# Redesigning an Antibody Fv Against a NUDIX Hydrolase

The target is a NUDIX hydrolase from Bacteroidota.

Target sequence: MFNIRVYGILINENRQVLVSDEKIRGGFYTKFPGGGLEFGEGTRDCLAREFMEEMELKVQVGEHIYTTDFFQMSAFNPSHQIISIYYFTHALEEIKAPLRTIPFDFDESQLRKYEETNEIETFRFINWHEFNEDAVTLPIDKIVASMVKSR

Starting Fv, numbered sequentially along each chain: VH: QVQLVQSGAEVKKPGSSVKVSCKASGGNLNARRTSWVRQAPGQGLEYLGWIRLFNDVSKYNEKFKGRVTITADKSTSTAYMELSSLRSEDTAVYYCARSLREKADNIHTLVYWGQGTMVTVSS VL: DVVMTQSPLSLPVTLGQPASISCRSSQSLLESDGDANLYWFQQRPGQSPRRLIYKTSNRYSGVPDRFSGSGSGTDFTLKISRVEAEDVGVYYCMQADEFPFTFGQGTKLEIK

Modelled complex:
């Protein structure tokens, strides 16, 4: 089964890169914000929807960065083959979602949500000098982190 | 918590139309699909269709195509279902329900349910 | 459309005893790590349906651990290890593999 994922690279005016620290079914992952393509939307619409859902943030989806062209099994479902699509993304308003300064800094309300869904996330910015492939967890995200860092 | 509140019961004549509202509160409601499901008296559940408020895209069960219209108002986080050319067999409780997204690869559909709206079609 | 067939349609059970509800689909449901897109809902008398089980065997938060789901392919089961008075109602399975999503006819659980 094919699973289409769309992710956004948001770099703020201080050249810091937005990442999502996620706890998913007991595992810990630092990823770029985004999610799965759903029926009835294009990939750019998907990314805008995911930012609204996760951060209540209006964004402009910018330049395409990368689409995977090799086989990758899903880290979360071994019956799924992943196709991942990455865009630069720009905030159209002030980010009001809570931002953290350390990885995986979940509060009590997020931990209660985890009990319901087995998934939670929080957001932080990574300074440019600290940003590289080791700042993110999953293989495809590492590829994109290297590409973005090289620009 | 997500809560879905539906409009009140309605009694309609055959051939008329009904429009049921579903107002949602709690959480980001525009990004998720709102579904409509009905239950005739003493019968099981039947899926009508869904709308995603974020981009106003909808999908209908072909059984009801041409008679059902699902719309939304993002500013009020309200979805609507309109059923036209009503027949006695359309007598049912109409429910709205909202999905919950799992980030990992799954969508949990029909997680939060409205209280239901009884629509009675009689002459 | 995928036809979902439940059995039994009526299930009288003595308090404290187990209950088992079968759900069969007209075609094999897609699996994801052995967890097909098969859902269970509970509708108590006079209430809206409420979520119980997602993807064959996963309980939603707040659902007691006496409820369990299992199955694969075309055959699925909801079990209640010890029936309590609050479990009275109608239980529905639903497939979410192919649109339109379709429900079983329901199984009415009653206390003897």
């Amino acid at each position: 089964m094919f699973n289409i994922r769309v992710y956004g690279i948001l770099i703020n005016e201080n050249r810091q890169v937005l990442v999502s620290d996620e706890k998913i079914r007991g595992g810990f992952y630092t990823k770029f914000p985004g999610g799965g393509l759903e029926f009835g939307e294009g990939t750019r619409d998907c990314l805008a929807r995911e930012f609204m859902e996760e951060m209540e943030l209006k964004v402009q989806v910018g330049e395409h960065i990368y689409t995977t062209d090799f086989f990758q099994m899903s880290a979360f479902n071994p019956s799924h083959q992943i196709i991942s699509i990455y865009y630069f993304t720009h905030a159209l308003e002030e980010i009001k979602a809570p931002l953290r300064t350390i990885p995986f800094d979940f509060d009590e309300s997020q931990l209660r949500k985890y009990e319901e869904t087995n998934e939670i996330e929080t957001f932080r910015f990574i300074n440019w000098h600290e940003f590289n492939e080791d700042a993110v967890t999953l293989p495809i995200d590492k590829i994109v982190a290297s590409m973005v860092k090289s620009r | 918590q997500v809560q879905l509140v539906q409009s009140g019961a309605e009694v309609k004549k055959p051939g008329s139309s009904v429009k049921v509202s579903c107002k949602a509160s709690g959480g980001n409601l525009n990004a998720r699909r709102t579904s409509w499901v009905r239950q005739a008296p003493g019968q099981g559940l039947e899926y009508l269709g869904w709308i995603r408020l974020f981009n106003d895209v909808s999908k209908y069960n072909e059984k009801f195509k041409g008679r059902v219209t699902i719309t939304a108002d993002k500013s009020t986080s309200t979805a609507y279902m309109e059923l036209s050319s009503l027949r006695s067999e359309d007598t049912a409780v109409y429910y709205c329900a909202r999905s919950l997204r799992e980030k990992a690869d799954n969508i949990h559909t029909l997680v939060y349910w409205g209280q239901g709206t009884m629509v009675t079609v009689s002459s | 459309d995928v036809v979902m067939t439940q059995s039994p349609l009526s299930l009288p059970v003595t308090l404290g005893q187990p209950a088992s509800i079968s759900c069969r689909s007209s075609q094999s449901l897609l699996e994801s790590d052995g967890d097909a897109n098969l859902y269970w809902f509970q509708q108590r008398p006079g209430q809206s349906p409420r979520r119980l089980i997602y993807k064959t065997s996963n309980r939603y938060s707040g659902v007691p651990d006496r409820f369990s789901g299992s199955g694969s392919g075309t055959d699925f089961t909801l079990k209640i290890s010890r029936v309590e008075a609050e479990d009275v109602g109608v239980y529905y399975c639903m497939q979410a593999d192919e649109f339109p999503f379709t429900f079983g006819q329901g199984t009415k659980l009653e206390i003897k």

All structures and outcomes described here are computed predictions, not measurements.

## 1. CDR-H3 and CDR-L2

The variant heavy-chain R101->G + heavy-chain D105->V + light-chain S61->Y is predicted to bind far worse than the starting design. Originally, heavy-chain R101 forms salt bridges with target E50, E53 and E54, while heavy-chain D105 pairs with target R5 and hydrogen-bonds to N3 and S74. Light-chain S61 rests against target E116. The variant has no reliable pose, so lost charge pairing is only a plausible explanation.

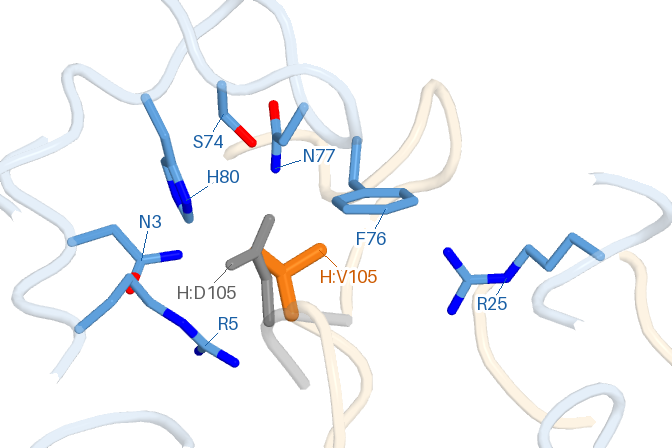
Heavy-chain D105->V near target N3, R5 and S74, with the old side chain gray, the new one orange and target residues blue. In every panel, a dashed line is a polar contact in that particular model; a bond that most other predictions lack is treated as absent in the text.

## 2. CDR-H1 and CDR-H3

With heavy-chain N28->Y + R32->Y + R101->H, the Fv is expected to bind far less tightly than the current lead, still the starting design. Heavy-chain N28 normally hydrogen-bonds to the backbone of target M52, and heavy-chain R32 pairs with target E38 and E53. Removing two arginines from this acidic contact may be costly, but the variant cannot be placed with confidence.

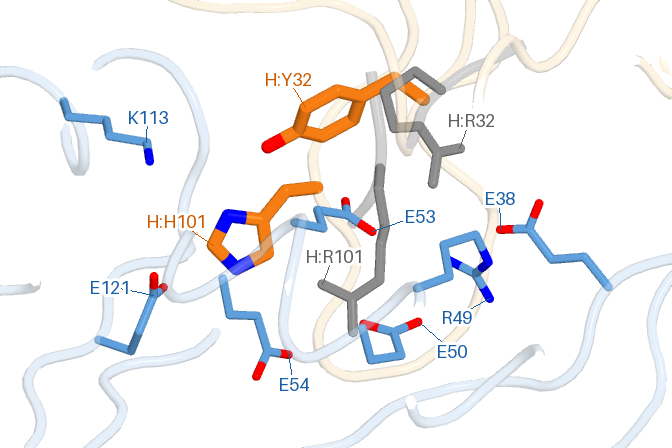
Heavy-chain R101->H + R32->Y beside target E38, E50, E53 and E54.

## 3. CDR-H2, CDR-H3 and CDR-L2

Once heavy-chain F54->L + heavy-chain R101->G + light-chain S61->M is introduced, the Fv becomes a much weaker predicted binder. The ring of heavy-chain F54 originally covers A48, R49 and M52 on a target helix, which the smaller leucine may do less well. Without a dependable pose, that effect cannot be separated from the other two mutations.

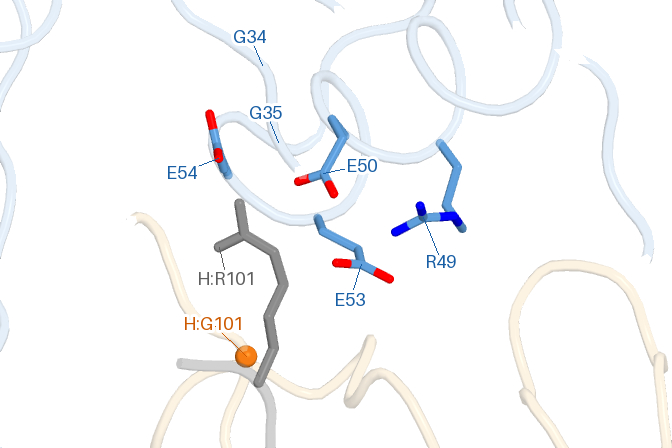
Heavy-chain R101->G facing target E50, E53 and E54.

## 4. CDR-H2 and CDR-H3

Under heavy-chain F54->L + L100->T, computed affinity falls sharply. Again no trustworthy pose emerges, this time with heavy-chain R101 intact. Heavy-chain L100 only grazes target T117, making the lost phenylalanine ring the more obvious suspect, although the leucine could also support its own loop.

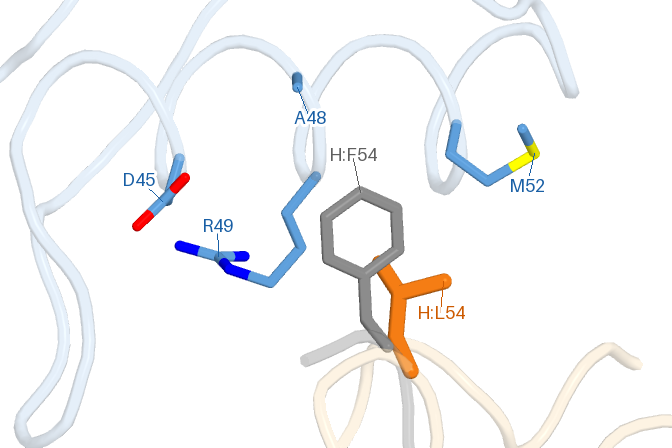
Heavy-chain F54->L against target A48, R49 and M52.

## 5. CDR-H3 and CDR-L1

The design carrying heavy-chain E102->F + light-chain D33->M + light-chain D35->E outperforms the current lead in predicted binding and replaces it. Heavy-chain E102 pairs with target R25 but lies near the like charge of target E119. Phenylalanine gives up both interactions and packs against target T117, perhaps a favorable trade beside an acidic surface.

Light-chain M33 brushes target R25, F76 and P78, where the aspartate skimmed N77 and S79. Neither acid at light-chain position 35 makes a steady contact. Elsewhere, heavy-chain R33 takes over from R32 in pairing with target E38, and heavy-chain R52 gains a bridge to target E41. No single mutation can be credited.

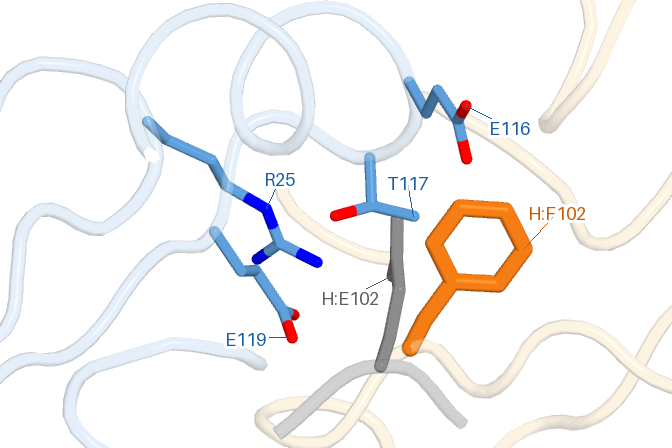
Heavy-chain E102->F among target R25, T117 and E119.

## 6. CDR-H3

Modelled engagement with the target weakens under heavy-chain A104->F + N106->L + H108->Y. Heavy-chain F104 packs against target I24, K31, F76 and E119, but lacks alanine's backbone hydrogen bond to E119. Heavy-chain L106 loses the bond to the backbone of target L37, and heavy-chain Y108 the bond to target E38. Added hydrophobic contact apparently does not compensate for these polar links.

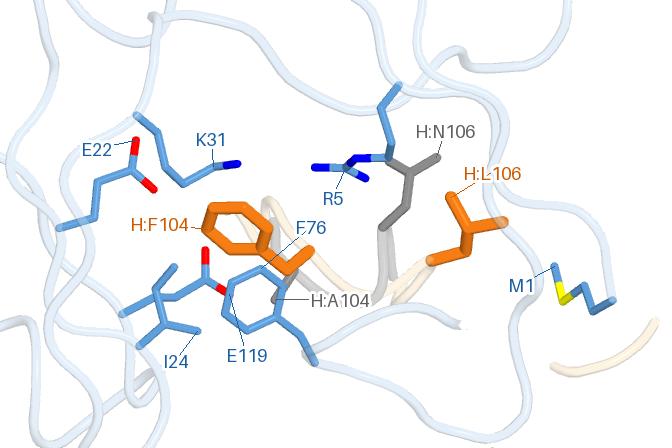
Heavy-chain A104->F + N106->L near target I24, K31, F76 and E119.

## 7. CDR-H1, CDR-L1 and the light-chain framework

The variant heavy-chain A31->V + light-chain E31->D + light-chain Y54->F is predicted to bind better and becomes the current lead. Heavy-chain V31 keeps alanine's contacts with target M52 and E53. Light-chain F54 loses tyrosine's hydrogen bond to target N118 but lies along E116, T117 and N118.

Light-chain D31 exchanges a backbone hydrogen bond to target S79 for a salt bridge with target R25. Light-chain E35 now pairs with the same arginine, and light-chain M33 packs against it. Surrounding R25 with acids and a nonpolar side chain plausibly contributes, though the mutations are not tested separately.

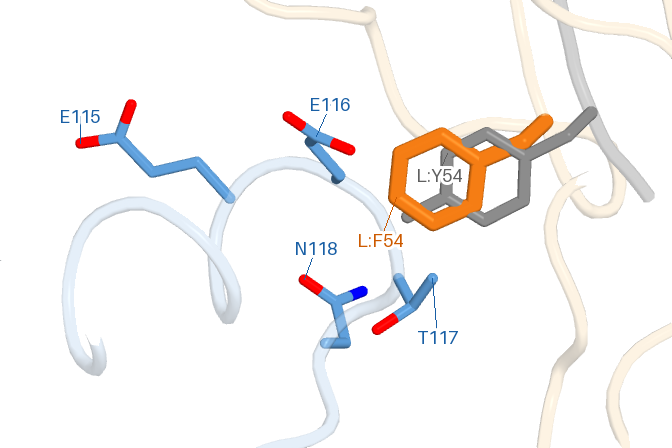
Light-chain Y54->F alongside target E116, T117 and N118.

## 8. CDR-H2 and the light-chain framework

With heavy-chain S58->E + light-chain F54->R, the Fv is expected to bind less tightly than the current lead. Heavy-chain position 58 only skims target F39 either way. Light-chain R54 adds hydrogen bonds to target N118 and the backbone of E115 and E116, while light-chain K55 loses its packing against target R25. The new bonds may not repay the cost of desolvating a charged side chain.

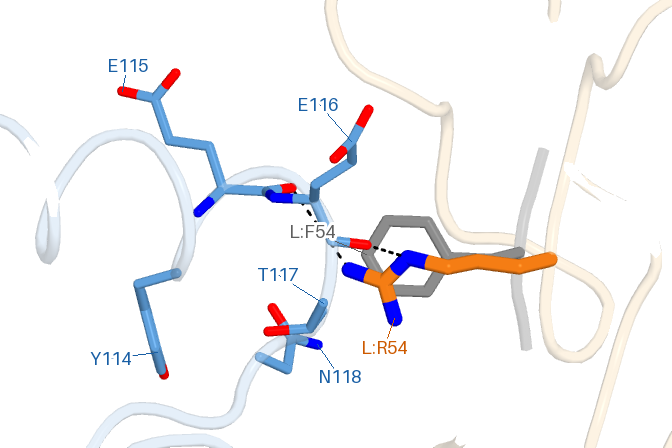
Light-chain F54->R beside target E115, E116, T117 and N118.

## 9. CDR-H3 and CDR-L1

Once heavy-chain R101->H + light-chain E35->D is introduced, predicted binding becomes much weaker. Heavy-chain H101 rests on target E54 and lacks arginine's salt bridges to target E50 and E53. Light-chain D35 still pairs with target R25. Heavy-chain V31 and F102 lose contact with target E53 and T117, respectively, suggesting a wider shift that either mutation could cause.

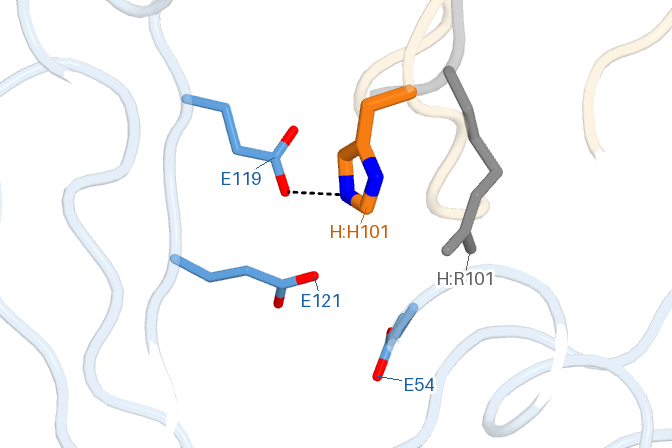
Heavy-chain R101->H near target E54, E119 and E121, with the old binder superimposed on the new pose.

## 10. CDR-H3 and CDR-L1

Under heavy-chain F102->D + light-chain D31->Q + light-chain M33->N, computed affinity moves downward. Heavy-chain D102 trades packing on target T117 for a bridge to target R25, and puts an acid back beside target E119. Light-chain Q31 bonds through its backbone to target S79, and neither it nor light-chain E35 pairs with target R25. Light-chain N33 loses methionine's packing on target I24, R25 and F76. Both repulsion and a looser light-chain grip may contribute.

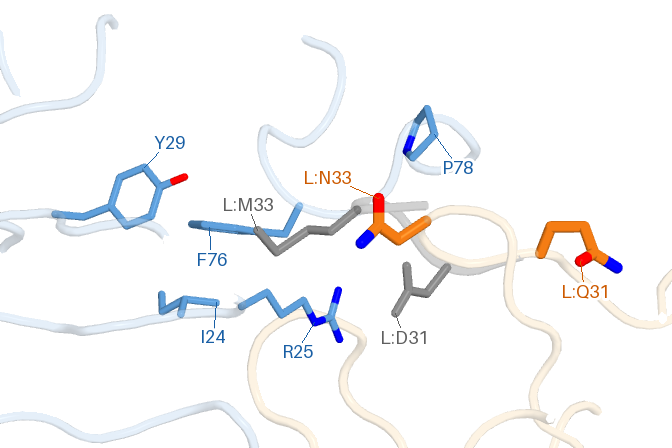
Light-chain M33->N + D31->Q near target I24, R25, F76 and P78.

## 11. CDR-H2 and CDR-L1

The design carrying heavy-chain R52->N + heavy-chain K59->I + light-chain M33->W falls far short of the current lead in predicted binding. Light-chain W33 contacts the same target residues as methionine, and heavy-chain I59 keeps target F39 while adding G40. Heavy-chain N52, short and neutral, forfeits the salt bridges to target E38 and E41. That loss is the likeliest cause, though it is not isolated.

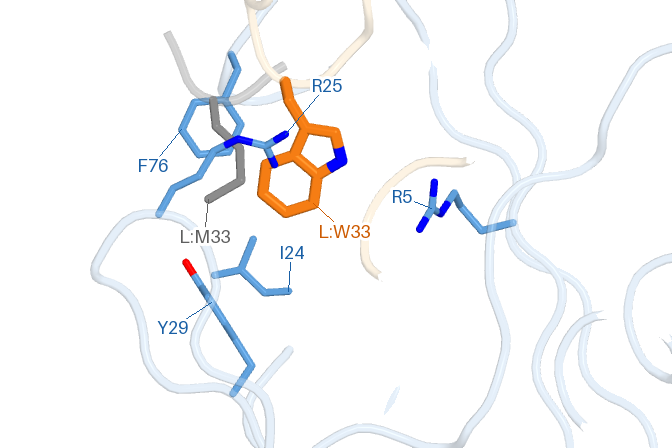
Light-chain M33->W against target I24, R25 and F76.

## 12. CDR-L1

Engagement is predicted to fade with light-chain L30->T + G34->W. The backbone hydrogen bond from light-chain L30 to target N77 disappears, as does the glancing contact of light-chain G34 with target F76. Light-chain D31 and E35 also lose their bridges to target R25, and light-chain M33 its packing there. Glycine permits backbone angles unfavorable for tryptophan, so the loop may be reshaped.

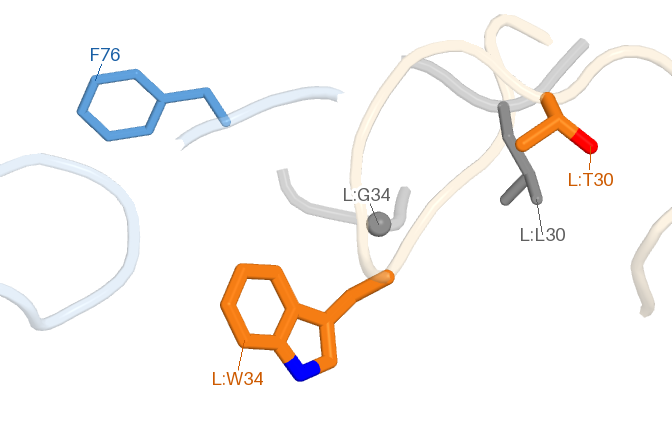
Light-chain L30->T + G34->W with target F76.

## 13. CDR-H3, CDR-L1 and the light-chain framework

The variant heavy-chain F102->E + light-chain E35->D + light-chain F54->Y is modelled as binding far worse than the current lead. Heavy-chain E102 leaves target T117 and merely brushes E53, while heavy-chain K103 and D105 lose their bridges to target E121 and R25, respectively. Light-chain Y54 hydrogen-bonds to the backbone of target E116, and light-chain D35 retains target R25. A disturbed CDR-H3 is one plausible explanation.

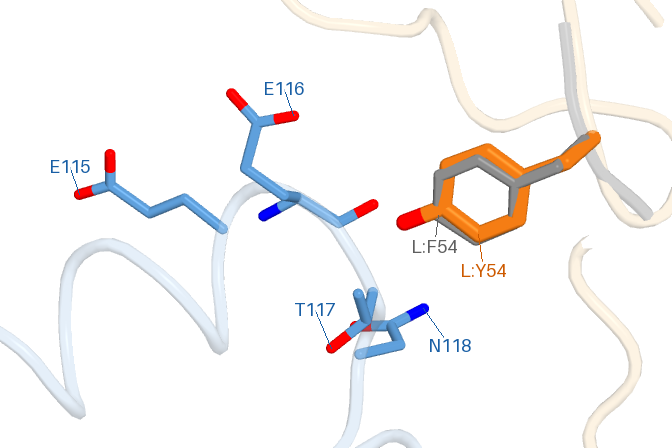
Light-chain F54->Y near target E116, T117 and N118.

## 14. CDR-H1, CDR-L1 and the light-chain framework

With heavy-chain V31->A + light-chain M33->G + light-chain F54->Y, the Fv is expected to bind less tightly than the current lead. Heavy-chain A31 no longer reaches target M52, and light-chain Y54 loses contact with target N118. Light-chain G33 leaves target I24, R25 and F76 uncovered, and both light-chain salt bridges to R25 vanish. Methionine may therefore help position the neighboring acids.

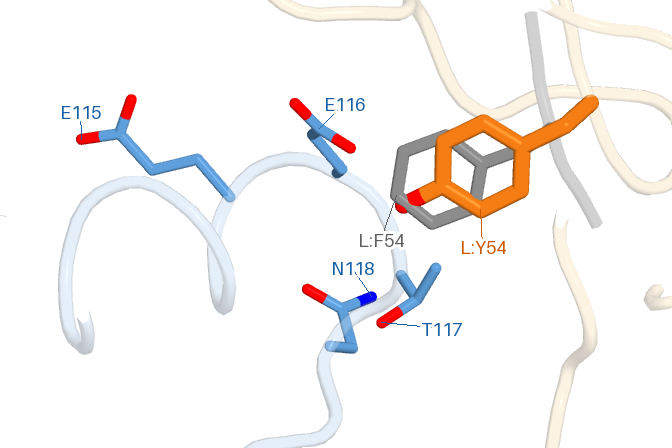
Light-chain F54->Y beside target E115 through N118.

## 15. CDR-H3

Once heavy-chain R101->H + I107->T is introduced, the Fv becomes a tighter predicted binder, and both mutations are kept. Heavy-chain H101 gives up the bridges to target E50 and E53, but hydrogen-bonds to E53, packs against it and removes a positive charge from beside target R49. Heavy-chain position 107 makes no steady target contact before or after, while light-chain S32 gains a backbone hydrogen bond to target S74.

The same histidine accompanies large predicted losses in designs 2 and 9, so relief of repulsion is not a sufficient explanation. Its partner mutations appear to matter, in a way the contacts do not reveal.

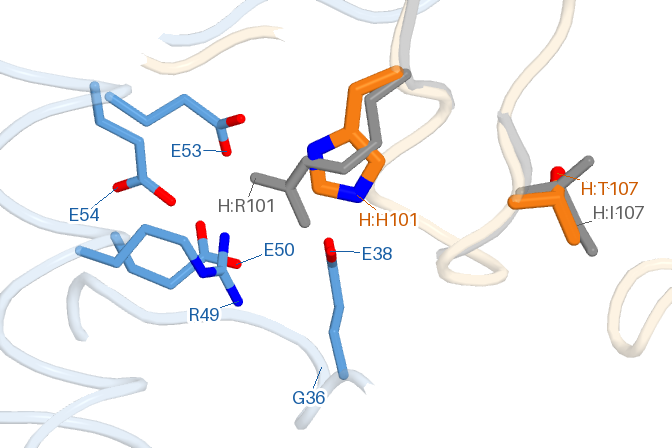
Heavy-chain R101->H + I107->T with target E38, R49, E50 and E53.

## The final design and what the predictions favor

Design 15 is the overall best, with far better predicted binding than the start and a confidently modelled interface. It carries heavy-chain A31->V + R101->H + E102->F + I107->T and light-chain E31->D + D33->M + D35->E + Y54->F.

Final sequence: VH: QVQLVQSGAEVKKPGSSVKVSCKASGGNLNVRRTSWVRQAPGQGLEYLGWIRLFNDVSKYNEKFKGRVTITADKSTSTAYMELSSLRSEDTAVYYCARSLHFKADNTHTLVYWGQGTMVTVSS VL: DVVMTQSPLSLPVTLGQPASISCRSSQSLLDSMGEANLYWFQQRPGQSPRRLIFKTSNRYSGVPDRFSGSGSGTDFTLKISRVEAEDVGVYYCMQADEFPFTFGQGTKLEIK

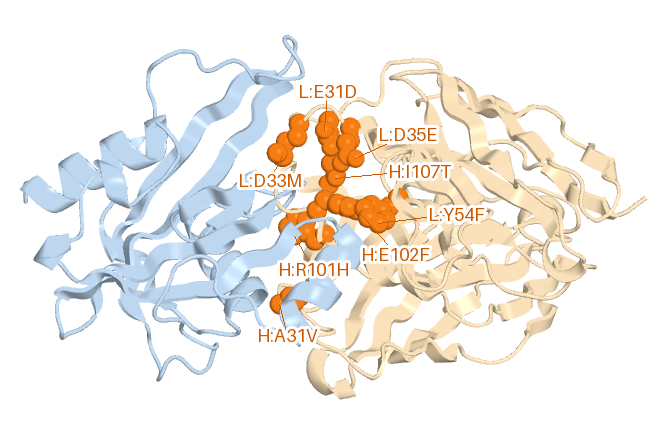
The final complex, with the target pale blue, the binder pale orange and side chains that differ from the start as orange spheres.

On the heavy chain, the predictions favor basic side chains facing target glutamates: R32 at E53, R33 at E38, R52 at E38 and E41, and K103 at E54 and E121. They also favor phenylalanine at heavy-chain 54, over target R49 and M52, and at heavy-chain 102, against target T117. Heavy-chain A104, N106 and H108 supply hydrogen bonds.

On the light chain, they favor acidic D31 and E35 with nonpolar M33 around target R25, and light-chain F54 along target E116 to N118.

They disfavor an acid at heavy-chain 102, glycine at heavy-chain 101, smaller residues at heavy-chain 52 and 54, and hydrophobic bulk in place of CDR-H3 hydrogen bonds. Disrupting the CDR-L1 hold on target R25 is also disfavored, and light-chain E35->D appears only in large predicted losses despite keeping its salt bridge. Histidine at heavy-chain 101 is favored only alongside heavy-chain T107. Because every design combines mutations, each preference remains an inference.